Scientist: Our target is methylated-DNA--protein-cysteine methyltransferase from Actinomycetota, possibly one domain of it, and the binder is a small designed protein. Every structure and every ranking here is computed, with no measured affinity behind any of it.
Target sequence: MILDAATVIDSPIGDIFIGLKSWSLVTVEILTDAHKRSSFSSTSGDLEILDEAQKQIAEFFSGNRDSFELPISVAGTAFQMAVWKEIEKLKKGRVLSYGEIARAIGSPMAARAVGAAVGANPLPLIIGCHRVLGSNSKITGYSGGKGLETKRWLLWHENIEYKN
Starting binder: QAREYFARAMAYAQQIPDPALREEMMRFLSENKSTKVSIFLNAFVSRVAELQANGGSDEEIDEQMRSFLAAAREYQERIRRRQ

The two are predicted to dock like this:
Amino acid sequence: MILDAATVIDSPIGDIFIGLKSWSLVTVEILTDAHKRSSFSSTSGDLEILDEAQKQIAEFFSGNRDSFELPISVAGTAFQMAVWKEIEKLKKGRVLSYGEIARAIGSPMAARAVGAAVGANPLPLIIGCHRVLGSNSKITGYSGGKGLETKRWLLWHENIEYKN
Amino acid sequence: QAREYFARAMAYAQQIPDPALREEMMRFLSENKSTKVSIFLNAFVSRVAELQANGGSDEEIDEQMRSFLAAAREYQERIRRRQ
């Protein structure tokens, strides 16, 4: 994907790379020490959107923001987008199970496929996929950052109880 | 500063070549004069100014404006869903 601009933001869970294309955030990547990215921008307008993203992420980590109000654009299959839309309904401190999402999108037998779509989330943090847990609140997996370590940190930050 | 960007955005919208797109953009800006779309106004103004300075065609301007409207409307819808 060719980005119009990108920024790297310091955070308690590692550096966060955010990419912008066509007026909207299209990718978020929670970086590790082994994977580095650089900031770039071609216009001051692009910087304005990225600066607002940085501000809101800082507010989230300081405990002063419960939800993101940022322009985003996601592309995926109809199934993936339905899954991500359900996750977007979650507020800070709330959770859904993979099975609950499967039922909500009209595919009650599709919990494993829901898990795959959750892991394919292009905008972790902003689309709060860390709030999706297994049966009985079991923490199962996370595709960003340091994996489950990162997911545990985010759940702790939001005061969400879970089982290992 | 927000009033200045709104006035510039409206002036640019009045110059959109496609009449239906022009009217849609002007209506959008009027409906959102003092709302949370201010980050879009700054980005919009900067992008249009760059395109005009670089000799952008009518088709390029129309495409950027369609892209802007799509993004701004999706943003508004996401904000409404989070109520």
């Amino acid at each position: 994907m060719i980005l119009d601009a990108a920024t790297v933001i310091d955070s308690p869970i590692g550096d966060i790379f955010i990419g912008l294309k066509s007026w909207s955030l299209v990718t978020v990547e929670i970086l590790t020490d082994a994977h580095k990215r650089s900031s770039f921008s071609s216009t001051s307008g692009d910087l304005e959107i990225l600066d607002e993203a940085q501000k809101q992420i800082a507010e989230f980590f300081s405990g002063n923001r419960d939800s993101f109000e940022l322009p985003i654009s996601v592309a995926g299959t109809a199934f993936q987008m339905a899954v991500w839309k359900e996750i977007e309904k979650l507020k800070k401190g709330r959770v859904l199970s993979y099975g609950e999402i499967a039922r909500a999108i009209g595919s009650p037998m599709a919990a494993r496929a829901v898990g795959a779509a959750v892991g394919a989330n292009p905008l972790p943090l902003i689309i709060g996929c860390h709030r999706v847990l297994g049966s009985n609140s079991k923490i199962t997996g996370y595709s960003g950052g340091k994996g489950l370590e990162t997911k545990r940190w985010l759940l702790w930050h939001e005061n969400i109880e879970y089982k290992n | 500063q927000a009033r200045e960007y709104f006035a510039r955005a409206m002036a640019y919208a009045q110059q959109i070549p496609d009449p239906a797109l022009r009217e849609e953009m002007m209506r959008f800006l009027s409906e959102n004069k003092s709302t949370k779309v201010s980050i879009f106004l700054n980005a919009f103004v900067s992008r249009v100014a760059e395109l005009q300075a670089n000799g952008g065609s009518d088709e390029e301007i129309d495409e950027q404006m369609r892209s802007f409207l799509a993004a701004a409307r999706e943003y508004q819808e996401r904000i409404r869903r989070r109520q």
The first mutant is F40R/A43S/E50A/Y75K. In the binder's helix 3, Phe40 lies against the target's Trp23 and Pro71, Ala43 against Trp23, Gly45 and Ile49, and Glu50 against Thr43. In helix 4, Tyr75 covers Glu69, Leu70 and Pro71 and hydrogen-bonds to the backbone of Glu69. What happens?

Colleague: It ranks far lower than the starting design, which stays the best design so far. The model finds no pose it trusts, so there are no new contacts to read. One likely factor is Arg40, which puts a charge where an aromatic ring met Trp23 and Pro71, but four edits came together and none can be singled out.

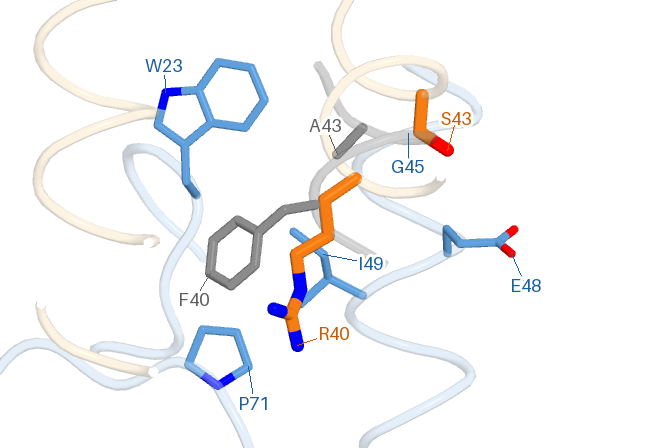
F40R and A43S laid onto the earlier design's pose, with old side chains gray, new ones orange, and the target's Trp23, Gly45, Glu48, Ile49 and Pro71 blue. Throughout, dashed lines are the polar contacts of just the one model drawn; only those that persist from model to model count as bonds in the text.

Scientist: Now F40L alone, again on the starting design. It swaps the ring for a smaller, still greasy side chain facing Trp23 and Pro71.

Colleague: This one ranks higher, so Leu40 is carried forward. It keeps both of Phe40's contacts. Nearby, the binder's Ile39 now reaches the target's Ile49, and Ser46 takes up a hydrogen bond to Glu48 as Asn42 gives one up. Perhaps the smaller side chain lets the helix settle more comfortably while staying hydrophobic.

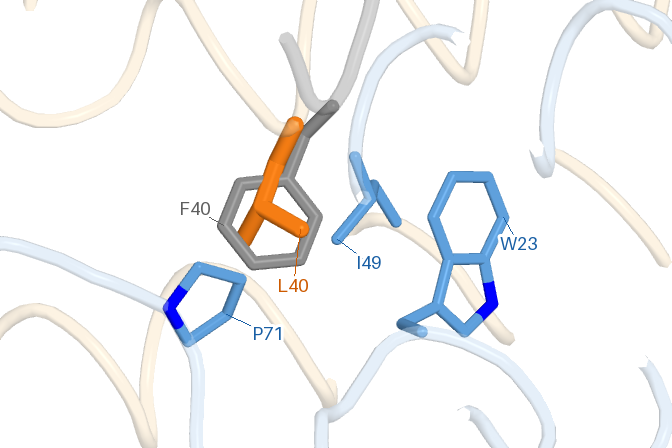
F40L beside the target's Trp23, Ile49 and Pro71.

Scientist: Next is F68P. Phe68 is in helix 4 and stacks its bulk on the target's Trp23.

Colleague: A large predicted loss; the best design so far keeps Phe68. The model no longer places the binder with confidence. Proline fits poorly inside a helix and is smaller than phenylalanine, so both the helix and the Trp23 contact probably suffer.

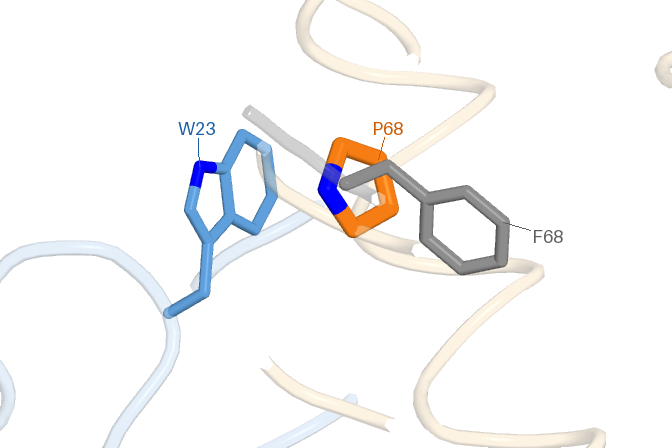
F68P beside the target's Trp23.

Scientist: What about R47E/A71G? Arg47, in helix 3, pairs with the target's Asp46, hydrogen-bonds to the backbone of Ser22 and lies along Trp23. Ala71, in helix 4, also touches Trp23.

Colleague: It ranks far lower, and neither edit is kept. Again no dependable pose emerges. Glu47 would set a negative charge near Asp46 where a positive one had been, which probably hurts, though the glycine edit may contribute too.

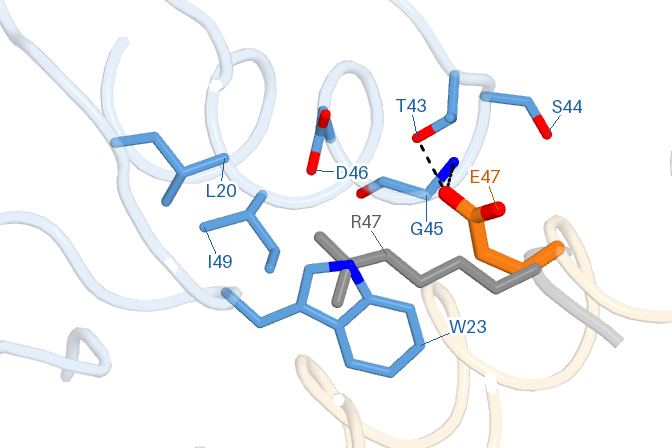
R47E near the target's Leu20, Trp23, Thr43, Ser44, Gly45, Asp46 and Ile49.

Scientist: Then L40I/A43R. Leu40 rests on the target's Trp23 and Pro71, while little Ala43 nestles against Trp23, Gly45 and Ile49.

Colleague: Another large predicted loss, so Leu40 and Ala43 stay. Here there is a pose, but it has shifted. Ile40 touches Ile49 and Pro71 and misses Trp23. Arg43 gains a salt bridge with Asp4, a hydrogen bond to the backbone of Ser22, and contact with Leu20, Ser22 and Trp23. Meanwhile Ile39, Asn42 and Ser46 lose contacts with Ile49 or Glu48. Arginine is probably too large for alanine's place, so its new bonds come at the expense of the old fit.

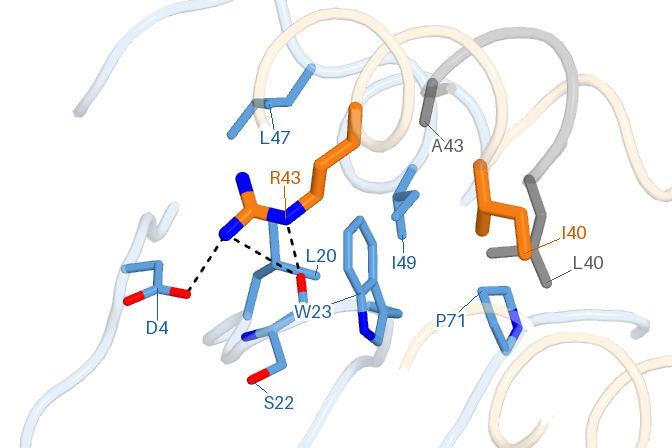
A43R and L40I with the target's Asp4, Leu20, Ser22, Trp23, Leu47, Ile49 and Pro71.

Scientist: Now N42S/S46F/F68Y/R78M. In helix 3, Asn42 touches the target's Glu48 and Ser46 hydrogen-bonds to it. In helix 4, Phe68 covers Trp23, and Arg78 sits on Ile72 and pairs with Glu88.

Colleague: It falls far down the ranking, and the best design so far is unchanged. The predicted pose is unreliable. Met78 cannot pair with Glu88 as arginine does, which may matter, but the four edits cannot be separated.

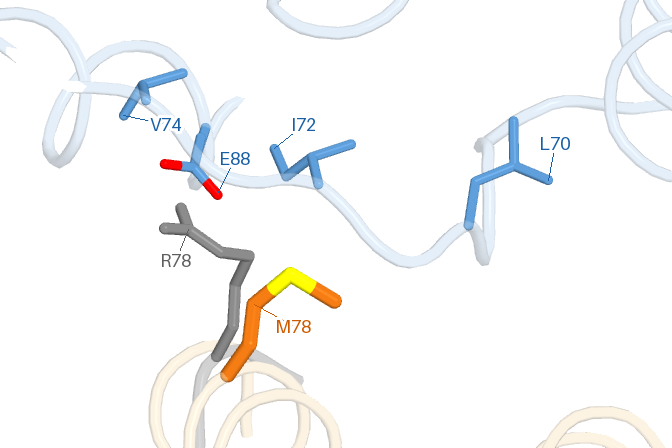
R78M laid onto the earlier design's pose, with the target's Leu70, Ile72, Val74 and Glu88.

Scientist: And I39V/F44M/R78H/I79L? Ile39 meets the target's Ile49, Glu52 and Pro71; Phe44 meets Trp23; Arg78 has the contacts just described; Ile79, in helix 4, has no steady contact.

Colleague: That set ranks higher, and all four edits are carried forward. Val39 keeps Ile49 and Glu52, and Met44 keeps Trp23. His78 hydrogen-bonds to Glu88 and to the backbone of Ile72. Leu79 still has no steady contact. Elsewhere, the binder's Glu74 now hydrogen-bonds to Ser73 and Arg82 pairs with Glu88, though Leu40 loses Trp23. The added polar contacts in helix 4 may help, but credit belongs to the group.

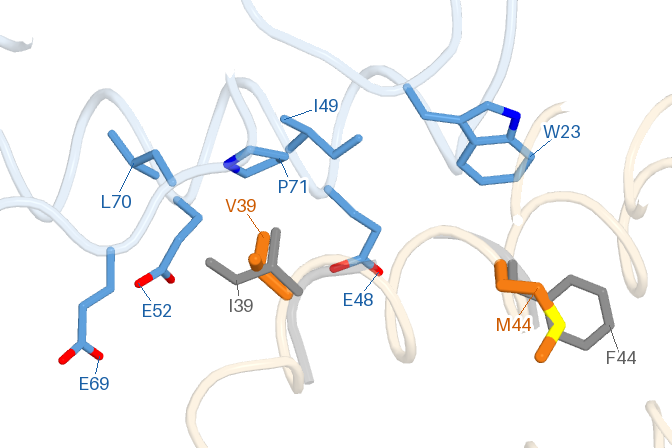
I39V and F44M with the target's Trp23, Glu48, Ile49, Glu52, Glu69, Leu70 and Pro71.

Scientist: On top of that, N42R/Y75M. Asn42 now only grazes the target's Glu48. Tyr75 still covers Glu69, Leu70 and Pro71, with its hydrogen bond to the backbone of Glu69.

Colleague: A predicted gain, and both edits are kept. Arg42 forms salt bridges with Glu48 and Glu52, a natural match of opposite charges. Met75 holds Leu70 and Pro71 but drops the hydrogen bond. Lys36, in a binder loop, now pairs with Glu69, and Leu40 touches Trp23 again. The pair doesn't tell us what Met75 does by itself.

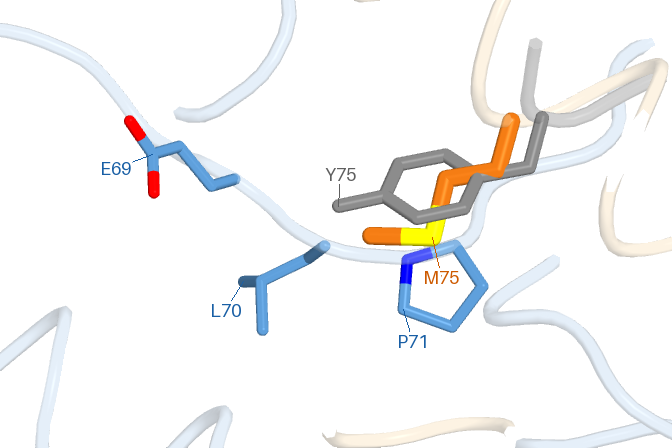
Y75M beside the target's Glu69, Leu70 and Pro71.

Scientist: Try M44Q/S67Y/E74M/R81F. Met44 lies on the target's Trp23, and Ser67 hydrogen-bonds to it. Glu74 hydrogen-bonds to Ser73. Arg81 pairs with Glu88, although it also sits near the like-charged Lys85. The last three are in helix 4.

Colleague: It ranks lower, so none of the four is adopted. Gln44 still touches Trp23, Tyr67 touches Ser22 and Trp23, and Met74 keeps only packing on Ser73. Phe81 lies on Lys85 and Lys89. Losing polar partners, including the Arg81 salt bridge, is a plausible shared cause.

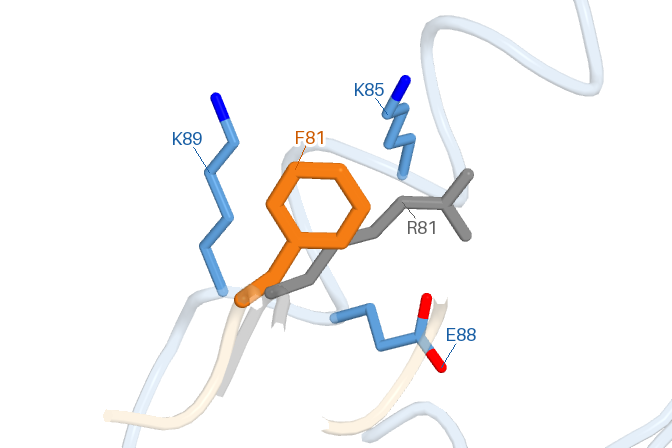
R81F beside the target's Lys85, Glu88 and Lys89.

Scientist: Does M75Y, by itself, restore something useful? Met75 touches the target's Leu70 and Pro71.

Colleague: It ranks lower, so Met75 stays. Yet Tyr75 regains Glu69 and hydrogen-bonds to the backbone of Glu69 and Leu70. Its own contacts don't explain the drop. Lys36 does lose its salt bridge with Glu69, which may be part of the cost.

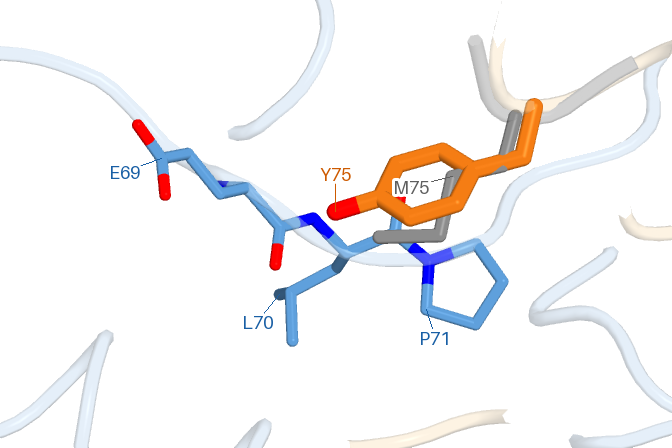
M75Y beside the target's Glu69, Leu70 and Pro71.

Scientist: Next, A71F/E74N. Ala71 touches the target's Trp23; Glu74 holds Ser73 by packing and a hydrogen bond.

Colleague: A large predicted loss, with both original residues retained. Phe71 reaches Trp23 and Ser24, but Asn74 has no steady contact, and His78 and Leu79 lose packing on the target. The bulky ring may disturb how helix 4 sits, though the shorter Asn74 could share the blame.

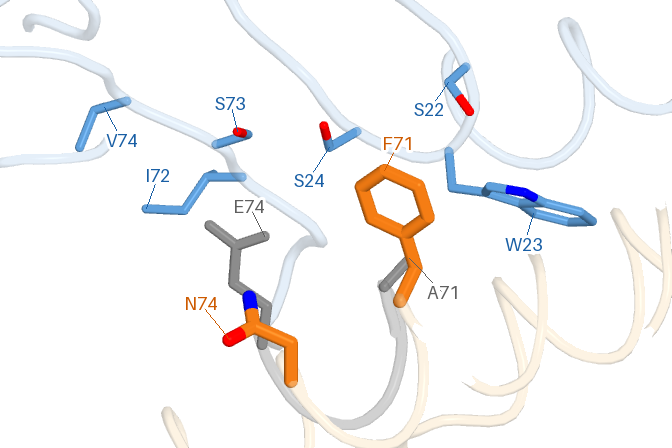
A71F and E74N with the target's Ser22, Trp23, Ser24, Ile72, Ser73 and Val74.

Scientist: How does R47H/F68V/M75A/R81G do? Arg47 pairs with the target's Asp46 and bonds to the backbone of Ser22, Phe68 covers Trp23, Met75 covers Leu70 and Pro71, and Arg81 pairs with Glu88.

Colleague: It ranks far lower, and nothing is carried forward. His47 touches Trp23 and Thr43 without the salt bridge or hydrogen bond. Val68 stays on Trp23, Ala75 reaches only Pro71, and Gly81 just brushes Glu88 and Lys89. Every edit shortens a side chain, so lost reach is a reasonable joint explanation.

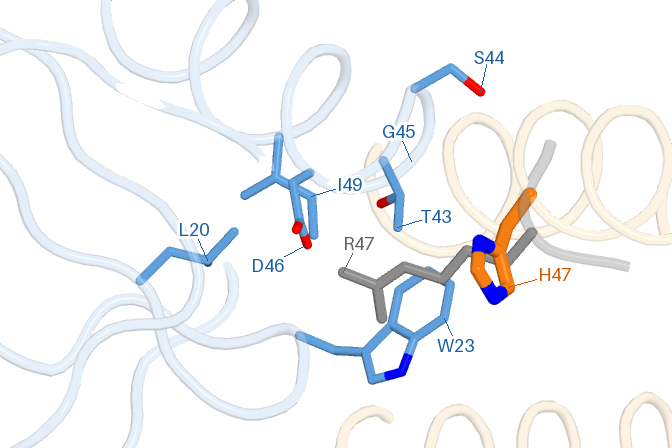
R47H near the target's Leu20, Trp23, Thr43, Ser44, Gly45, Asp46 and Ile49.

Scientist: Then Y5E/E74K. Tyr5, in helix 1, has only slight contact with the target's Glu48, and Glu74 holds Ser73.

Colleague: This mutant ranks lower, so Tyr5 and Glu74 remain. Glu5 has no steady contact, while Lys74 keeps both the packing and the hydrogen bond to Ser73. The direct contacts say little about why. Farther off, Arg47 loses its salt bridge with Asp46.

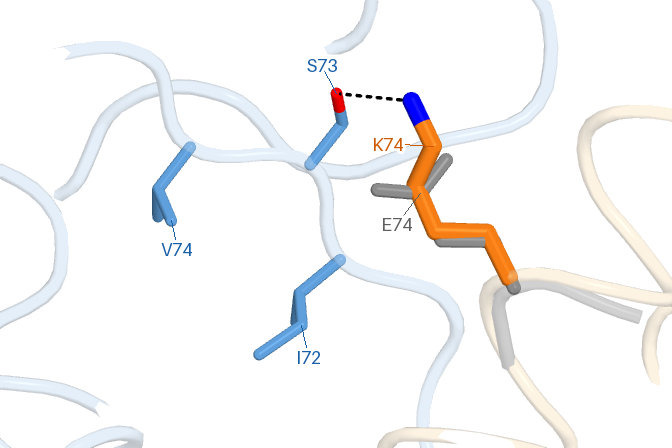
E74K beside the target's Ile72, Ser73 and Val74.

Scientist: What does K36R do, given that Lys36 packs against the target's Glu69 and pairs with it?

Colleague: Essentially nothing: it ranks level with the best design so far, which keeps Lys36. Arg36 retains the salt bridge but not the packing. Both residues are positively charged, which probably explains the tie.

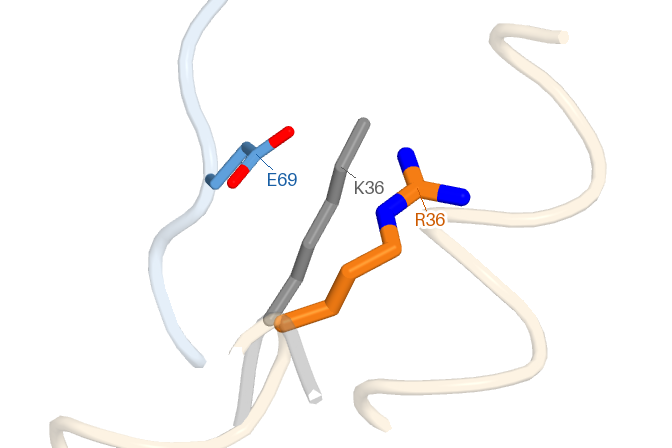
K36R beside the target's Glu69.

Scientist: And K36L/R42K/Q64T/H78Q? Lys36 pairs with the target's Glu69, Arg42 with Glu48 and Glu52. Gln64, in helix 4, skims Trp23, and His78 bonds to Glu88 and packs on it and Ile72.

Colleague: A predicted loss, so all four originals stay. Leu36 has no steady contact, Lys42 touches Glu48 without a salt bridge, Thr64 rests on Trp23, and Gln78 hardly meets Ile72 or Glu88. Weaker pairing with the target's acidic residues is the likely theme, with no single edit isolated.

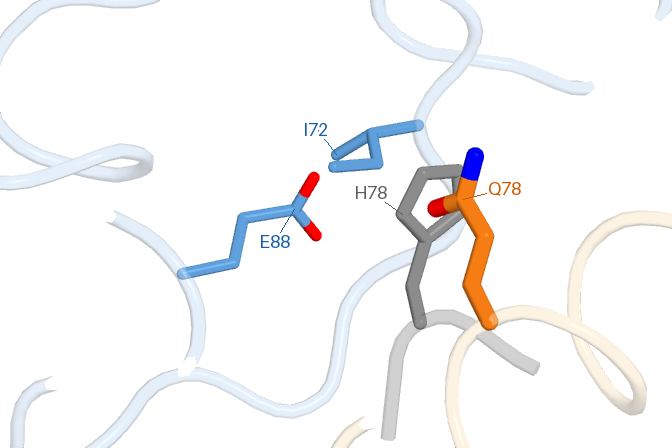
H78Q beside the target's Ile72 and Glu88.

Scientist: Now A71G/R81K. Ala71 touches the target's Trp23, and Arg81 pairs with Glu88 while lying near Lys85.

Colleague: It ranks lower, and neither edit is kept. Gly71 scarcely reaches Trp23. Lys81 packs on Lys85, a like charge, and no longer pairs with Glu88. Either loss could contribute.

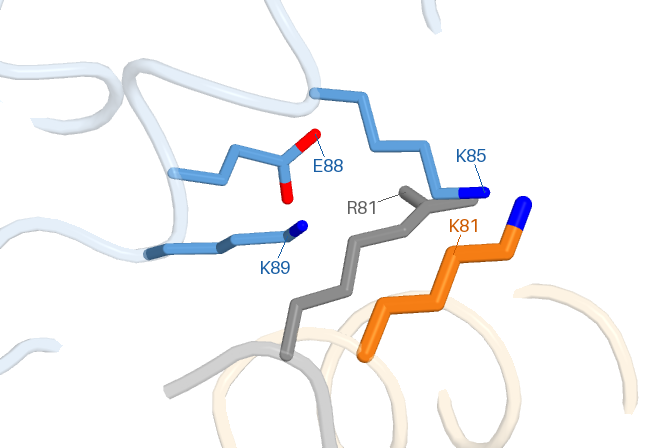
R81K beside the target's Lys85, Glu88 and Lys89.

Scientist: So which design stands, and what does it carry?

Colleague: The best overall is the N42R/Y75M mutant, which also carries F40L and I39V/F44M/R78H/I79L. It ranks far higher than the starting design.
Final binder: QAREYFARAMAYAQQIPDPALREEMMRFLSENKSTKVSVLLRAMVSRVAELQANGGSDEEIDEQMRSFLAAAREMQEHLRRRQ

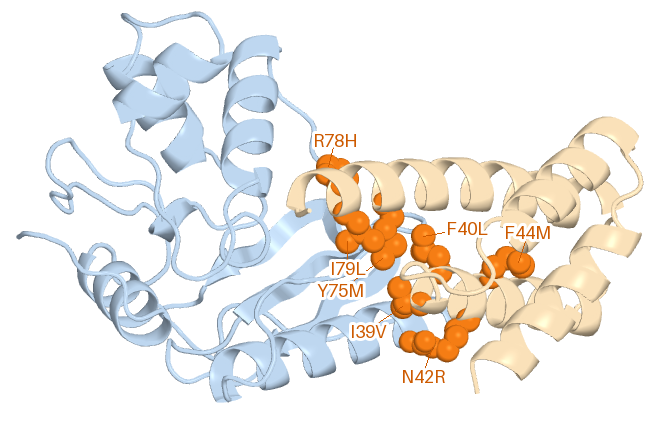
The whole final complex, target pale blue and binder pale orange, with side chains that differ from the start as orange spheres.

Scientist: What does this target want from a binder?

Colleague: The predictions favor a greasy, well-fitted surface around the target's Trp23, ringed by charges that match its own. Position 40 favors leucine over phenylalanine, a clean single-edit result. Phe68 should stay: proline alone is very costly there, and tyrosine and valine appear only in losing sets. Positions 43 and 71 seem to want small alanine, since larger residues at either, and glycine at 71, all come in losing combinations. Met44 and Val39 belong to a gaining set.

Around that core, positive charge suits the acidic residues: Arg47 for Asp46, Arg42 for Glu48 and Glu52, Arg81 for Glu88, and either lysine or arginine at 36 for Glu69. His78 and Glu74 add polar contacts to Glu88 and Ser73. The support for most of these is joint, because their replacements were tested in groups.

Methionine is favored over tyrosine at 75, even though tyrosine makes more contacts, so counting contacts is not enough. What to avoid is proline in the helix at 68 and, more tentatively, negative charge at 47, bulk at 43 or 71, and uncharged side chains where a salt bridge is available.